Student: An exposed phenylalanine sits on a strand of our target, MliC, the membrane-bound lysozyme inhibitor of c-type lysozyme from Rhodobacterales.

The target sequence is: MKKIALLLAFLPAAAFAEERVFECDAPDAEHPEMAAKLVKYDGQQKGHITIGDIDKDVDVFPGLDTLTYLYIGDGYTLHYNVHPEKGTFDYSASGSKSGWGKGACREITGQ

The starting nanobody is: QLQLVESGGGLVQAGGSLRLSCTASGSTSWMGWFRQGPGKEREFVAYINIFDGTIYYADSVKGRFTISRDNAKNTLYLQMNSLKSEDTAVYYCAAEPAEPYAPVVWGKGTRVTVSS

Computed backbone of the complex, before any changes:
Amino acid sequence: MKKIALLLAFLPAAAFAEERVFECDAPDAEHPEMAAKLVKYDGQQKGHITIGDIDKDVDVFPGLDTLTYLYIGDGYTLHYNVHPEKGTFDYSASGSKSGWGKGACREITGQ
Amino acid sequence: QLQLVESGGGLVQAGGSLRLSCTASGSTSWMGWFRQGPGKEREFVAYINIFDGTIYYADSVKGRFTISRDNAKNTLYLQMNSLKSEDTAVYYCAAEPAEPYAPVVWGKGTRVTVSS
């Protein structure tokens, strides 16, 4: 059994918040690959997505009370709309892949 | 279904200027310009949030390109000044429809060629 050091206890959580992190649940049990970790870099219109096999820096587009993460795939687009105040997200894909869903999406604070 | 129609592309000398237009058939939450140069991946150029007016540019075009919008005509503009050969690309308008769960919509693109 590996011992995991809790190094996070050495960092004052409030002093150096440099990014926003969202963890979005899979929309249902049949689509576990649509679970997501979404990062918004502070002071930039950029972030990072981890969605199934996708692990990429992307541009992030704020809307009305949303953050839109847009992934341009081969022949399709995938977007995730995070609603931070509601703690939800929705996603849609169009083109060679299609679908949509919604679910819970939590902002992970440093505390 | 939201539709986007670009226009204004063409051939221009390096150092010249060109204005692109994109007319939207419905309400949007944000609009933007993207481009794809020969042998390159599509890349971000400029963005505008329709509700609060926030504007963002890619570093490669800051100070040379200006995004703006005419709300009455539902039309997005990209004013491109001090054009360089590396600005040669097909330019695409993109937008998020204002309705929930609707996918991002792309125009068909308009070609810009900058000759030296």

How does the nanobody meet that ring?

Tutor: Every structure and outcome here is computed, and none is measured. Numbering sequentially along each chain, the ring is target Phe61, surrounded by binder Trp30, Phe34, Phe44 and Tyr47.

Student: What does tyrosine in place of the binder's Trp30 do?

Tutor: The predicted effect is strongly negative. Tryptophan rests on target Phe61, whereas the mutant has no reliable placement, perhaps because the smaller ring fills that space poorly.

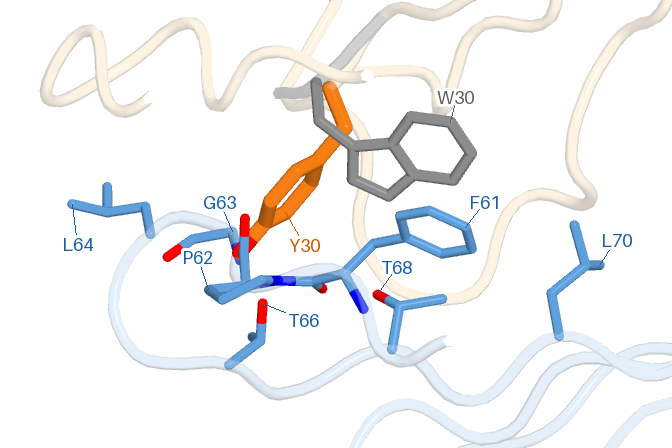
Tyrosine (orange) in place of Trp30 (gray), with target residues in blue, including Phe61, Thr68 and Leu70. Only one of the repeated predictions is pictured each time, with dashes for its possible hydrogen bonds; the text counts only contacts that most of the models share.

Student: And leucine in place of Phe51?

Tutor: The predicted effect is about neutral, so the start remains the current lead. Either hydrophobic side chain lies against target Leu64.

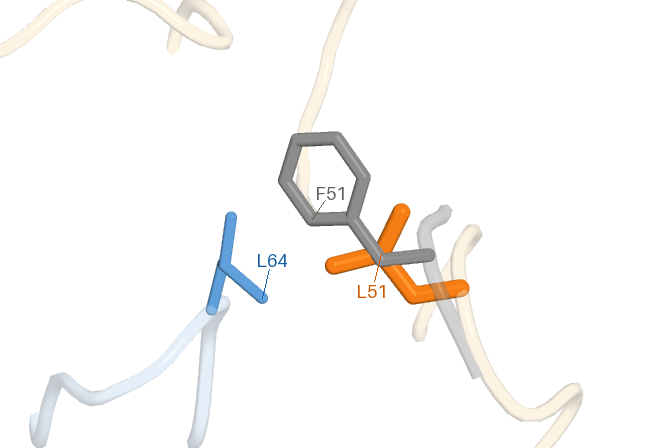
Leucine in place of Phe51, with target Leu64.

Student: What about aspartate in place of Ser29, tryptophan in place of Asn49 and asparagine in place of Tyr101?

Tutor: This mutant is far less likely to bind, by the model. Ser29 has no steady contact, but Asn49 hydrogen-bonds to target Pro62's backbone, and Tyr101 covers target Asp90, Trp100 and Lys102. No convincing complex remains, and no single swap can be blamed.

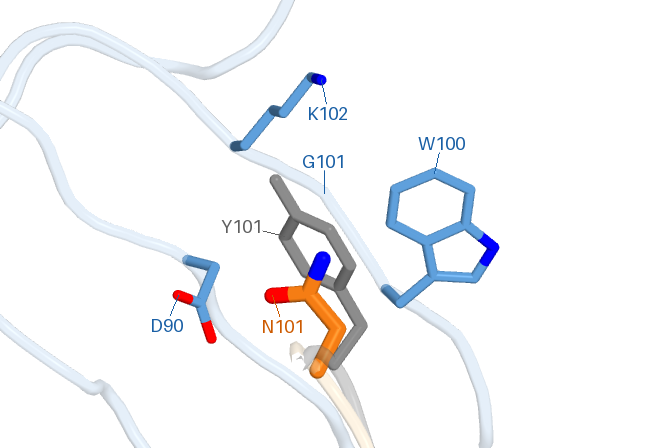
Asparagine in place of Tyr101, with target Asp90, Trp100 and Lys102.

Student: Leucine in place of Asn49, histidine in place of Phe51 and tryptophan in place of Tyr101?

Tutor: Together their predicted effect is strongly negative, with no dependable docking. Leucine's side chain cannot make Asn49's hydrogen bond, and tryptophan may be too bulky, though these causes are not separated.

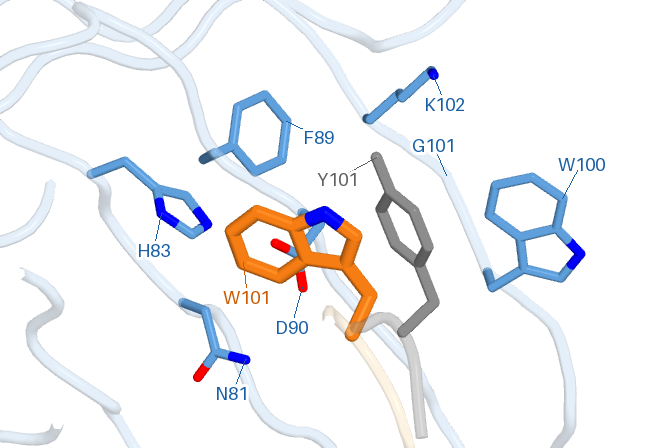
Tryptophan in place of Tyr101, with target Asp90, Trp100 and Lys102.

Student: How about leucine in place of Tyr47?

Tutor: The predicted effect is strongly positive, making this the current lead. Leucine keeps target Phe61 but gives up tyrosine's packing and hydrogen bond at target Pro62. Binder Tyr56 now bonds to that backbone, binder Glu96 bonds to target His79, and binder Glu41 forms a salt bridge with target Lys56. The smaller side chain may let the interface resettle.

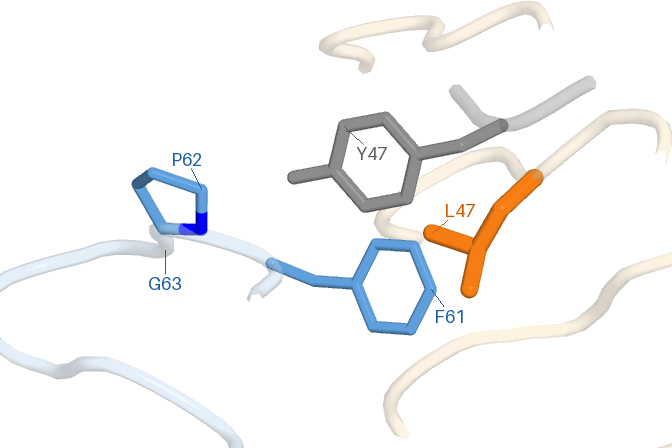
Leucine in place of Tyr47, with target Phe61, Pro62 and Gly63.

Student: Tyrosine in place of Asp52, asparagine in place of Tyr56 and leucine in place of Pro103?

Tutor: By the model, binding is much less likely. In the current lead, Asp52 grazes target Gly63 and Leu64, Tyr56 lies on target Gln45 and Pro62, and Pro103 meets target Ala93 and Ser94. The mutant's position is uncertain, possibly through lost ring packing.

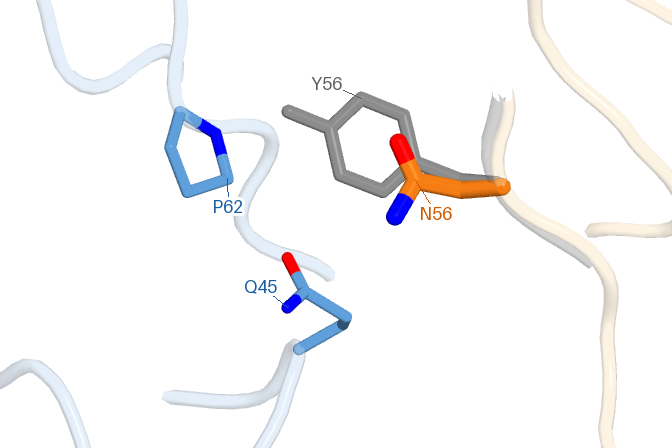
Asparagine in place of Tyr56, with target Gln45 and Pro62.

Student: Phenylalanine in place of Asn49, glutamine in place of Tyr56 and tryptophan in place of Tyr101?

Tutor: The predicted effect is sharply negative, leaving no trustworthy arrangement. Asn49 only brushes target Gly63, but both tyrosines are well engaged, so replacing them may be the greater cost.

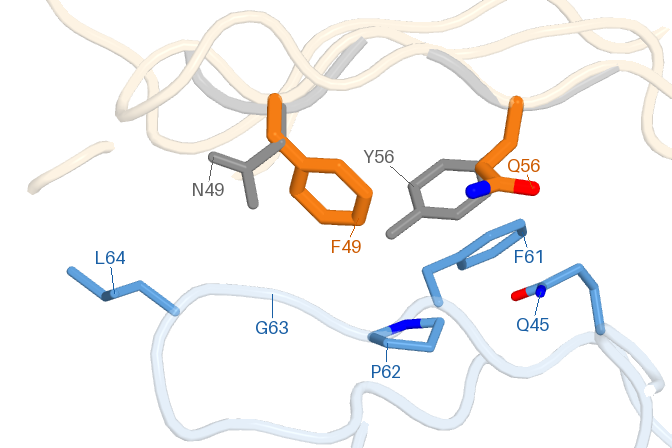
Glutamine in place of Tyr56 and phenylalanine in place of Asn49, with target Gln45, Pro62 and Gly63.

Student: What does tyrosine in place of Pro103 do?

Tutor: It makes binding far less likely, by the model. Proline's fit against target Ala93 and Ser94 gives way to an unresolved complex. A large ring may crowd that strand, or the loop may need proline's rigidity.

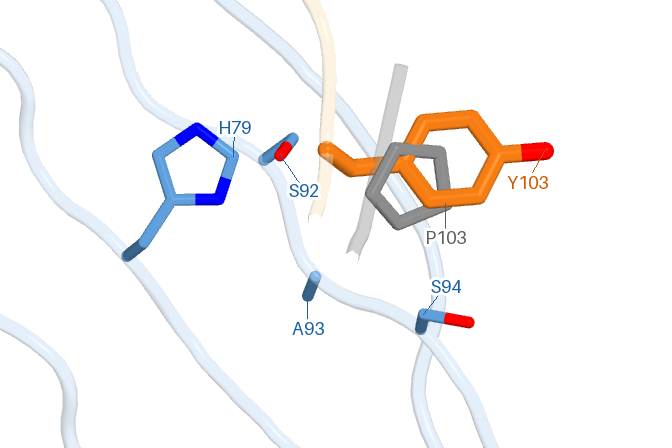
Tyrosine in place of Pro103, with target Ala93 and Ser94.

Student: Glycine in place of Tyr56, aspartate in place of Glu96 and valine in place of Pro103?

Tutor: The predicted effect is heavily negative, with no clear binding mode. Glu96 hydrogen-bonds to target His79 and Asn81, which the shorter aspartate may not reach, but two packing rings vanish too.

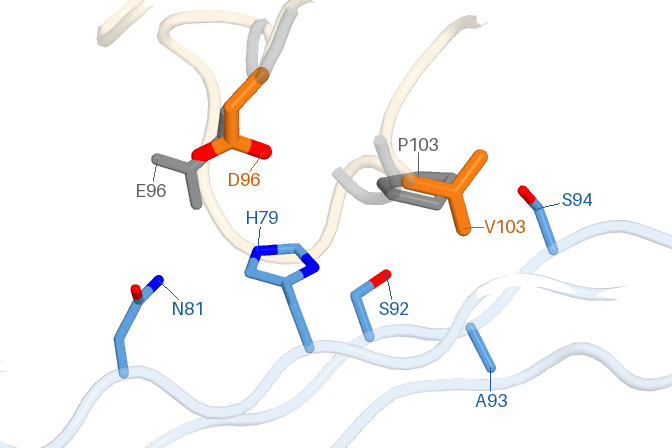
Aspartate in place of Glu96 and valine in place of Pro103, with target His79, Asn81 and Ala93.

Student: Asparagine in place of Ser29, tyrosine in place of Leu47 and glycine in place of Phe51?

Tutor: This mutant is more likely to bind, by the model, and becomes the current lead. The restored tyrosine meets target Phe61 as leucine does, while positions 29 and 51 have no steady contact before or after. The contacts don't explain the gain.

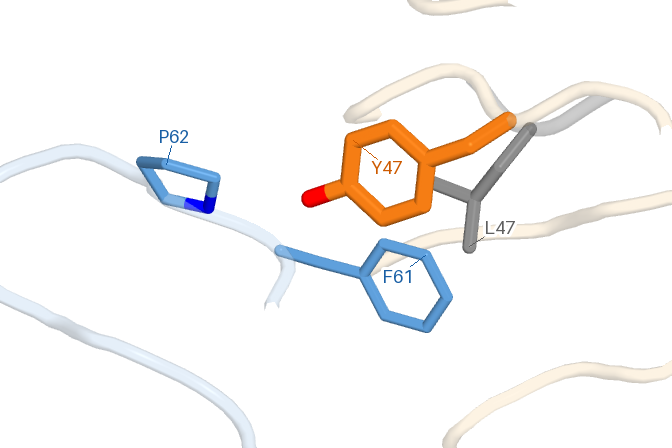
Tyrosine in place of Leu47, with target Phe61 and Pro62.

Student: And asparagine in place of Tyr101, alone?

Tutor: Its predicted effect is strongly negative. Tyrosine spans target Asp90, Trp100 and Lys102, and its backbone bonds to target Ser92. Asparagine yields no reliable fit, probably being too small for that patch.

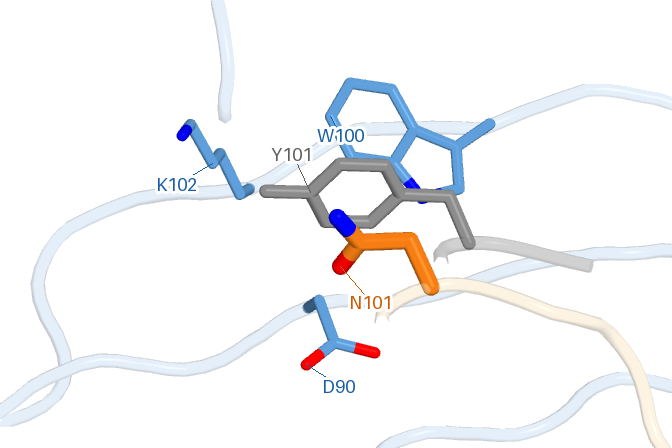
Asparagine in place of Tyr101, with target Asp90, Trp100 and Lys102.

Student: Aspartate in place of Tyr101?

Tutor: Binding is again far less likely, by the model, and the docking is doubtful. Aspartate removes the ring and may repel target Asp90.

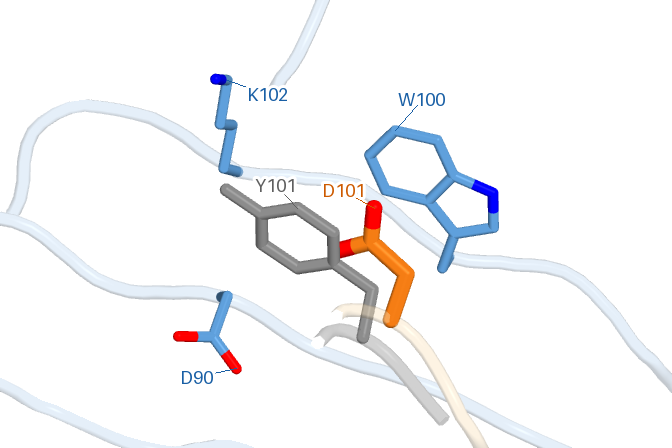
Aspartate in place of Tyr101, with target Asp90, Trp100 and Lys102.

Student: What about threonine in place of Tyr56?

Tutor: That has a large negative predicted effect. Threonine keeps target Gln45 but loses Pro62, presumably for lack of reach. Although binder Asn49 regains its backbone partner there, binder Pro103 leaves target Ala93, and binder Trp106 loses its hydrogen bond to target Thr77.

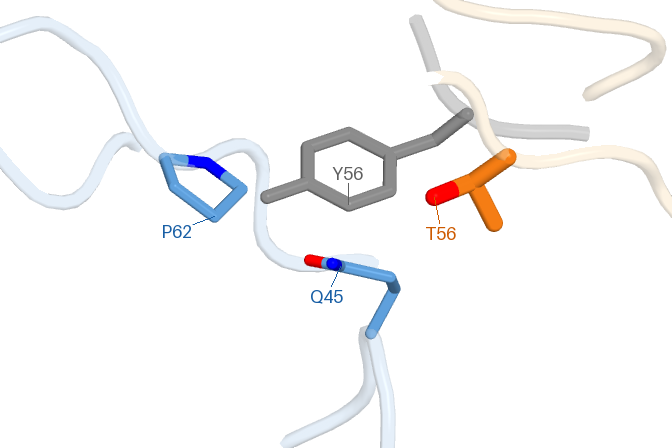
Threonine in place of Tyr56, with target Gln45 and Pro62.

Student: Glutamine in place of Trp30, threonine in place of Tyr56 and lysine in place of Val104?

Tutor: By the model, this mutant is much less likely to bind, and it cannot be placed securely. Trp30 now just skims target Thr68, while Val104 sits on target Thr77 and His79. Lysine may bury a charge, but the threonine swap is already costly alone.

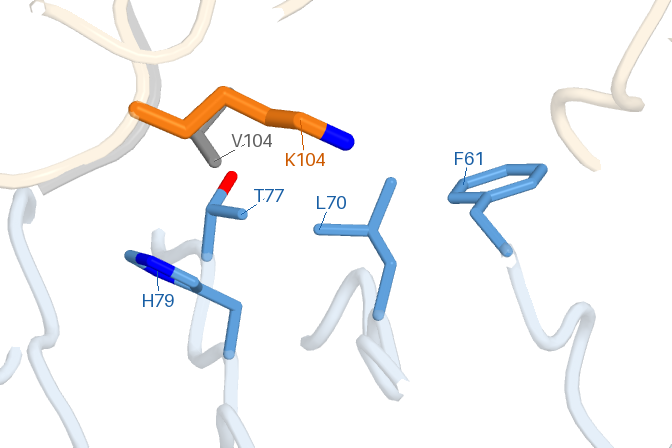
Lysine in place of Val104, with target Thr77 and His79.

Student: Glutamine in place of Pro103?

Tutor: The predicted effect is strongly negative. No defined interface replaces the one holding proline against target Ala93 and Ser94, again suggesting a need for a compact, rigid residue.

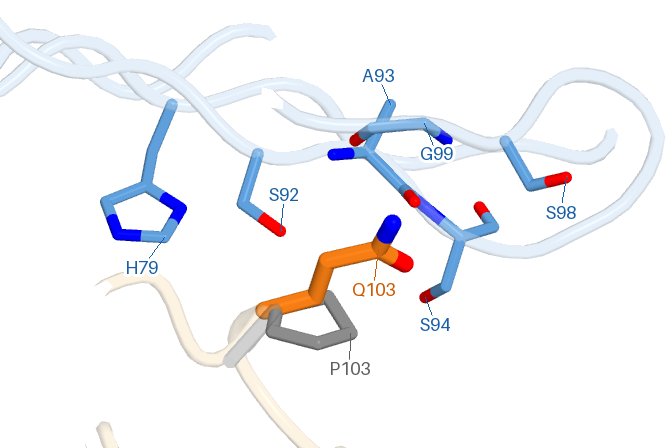
Glutamine in place of Pro103, with target Ala93 and Ser94.

Student: Arginine in place of Tyr101?

Tutor: It is far less likely to bind, by the model. Of tyrosine's target partners, arginine keeps only Lys102, whose like charge probably repels it. Binder Tyr47 and Asn49 gain contact with target Pro62, but binder Tyr56 loses it, and the links from binder Glu96 and Pro103 to target His79 and Ala93 disappear.

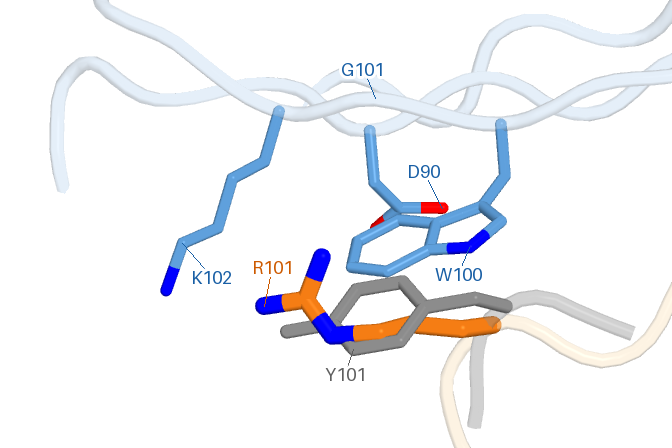
Arginine in place of Tyr101, with target Asp90, Trp100 and Lys102.

Student: Phenylalanine in place of Tyr47?

Tutor: Predicted binding is essentially unchanged, and the current lead stays. Both rings rest on target Phe61, so the hydroxyl seems dispensable.

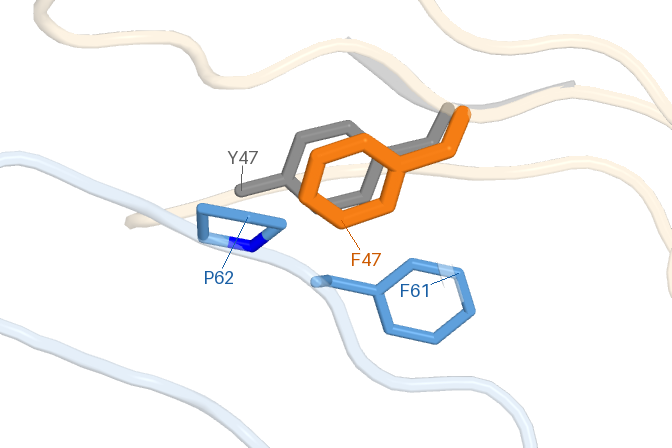
Phenylalanine in place of Tyr47, with target Phe61 and Pro62.

Student: Isoleucine in place of Tyr47, valine in place of Tyr101 and asparagine in place of Pro103?

Tutor: Their predicted effect is very negative, with no credible complex. Packing partners of target Phe61, Trp100 and Ala93 all change at once, so isoleucine cannot be judged separately.

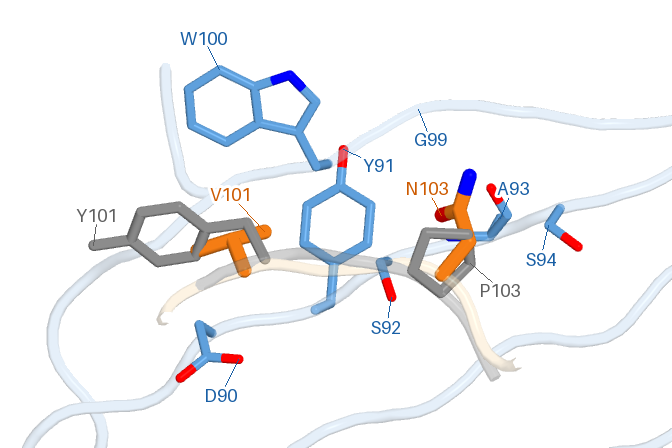
Valine in place of Tyr101 and asparagine in place of Pro103, with target Asp90, Ala93 and Trp100.

Student: Lysine in place of Tyr47?

Tutor: Binding becomes far less likely, by the model. Tyrosine leans on target Phe61, whereas lysine leaves the placement unsettled, plausibly because its charge suits this hydrophobic spot poorly.

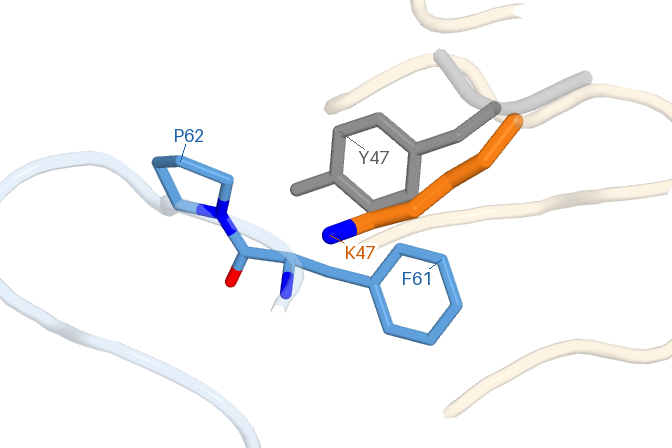
Lysine in place of Tyr47, with target Phe61 and Pro62.

Student: Which design comes out best?

Tutor: The current lead: QLQLVESGGGLVQAGGSLRLSCTASGSTNWMGWFRQGPGKEREFVAYINIGDGTIYYADSVKGRFTISRDNAKNTLYLQMNSLKSEDTAVYYCAAEPAEPYAPVVWGKGTRVTVSS

It is far more likely to bind than the start, by the model, and its interface is confidently predicted. With Tyr47 restored, it differs only by asparagine in place of Ser29 and glycine in place of Phe51. Neither holds the target steadily, so the pair may act through loop shape.

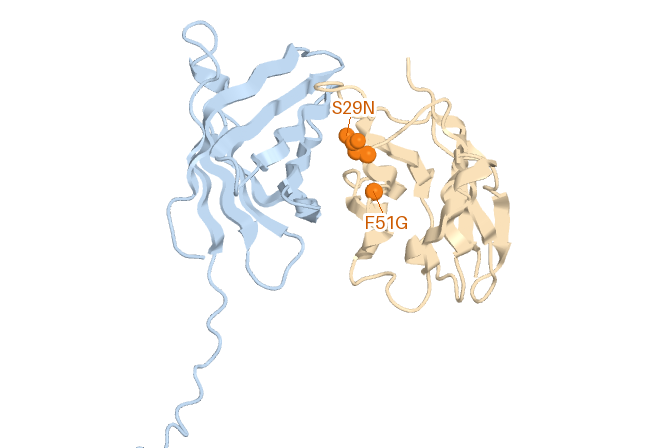
The final complex, with the target pale blue, the binder pale orange and side chains differing from the start as orange spheres.

Student: So what does this target want?

Tutor: The predictions favor hydrophobic cover for target Phe61, from binder Phe34, Phe44 and position 47, where tyrosine, phenylalanine or leucine can serve, depending on the surrounding sequence. They favor binder Tyr56 reaching target Pro62, Tyr101 across target Asp90, Trp100 and Lys102, and compact Pro103 against target Ala93 and Ser94.

Other binder contacts look supportive, though no single swap tests them: Glu41 with target Lys56, Glu96 with target His79 and Asn81, and Val104 and Trp106 around target Thr77. The predictions argue against lysine at binder position 47, charged or small side chains at 101, shortening Tyr56, replacing Pro103 and, at least in the starting design, shrinking Trp30.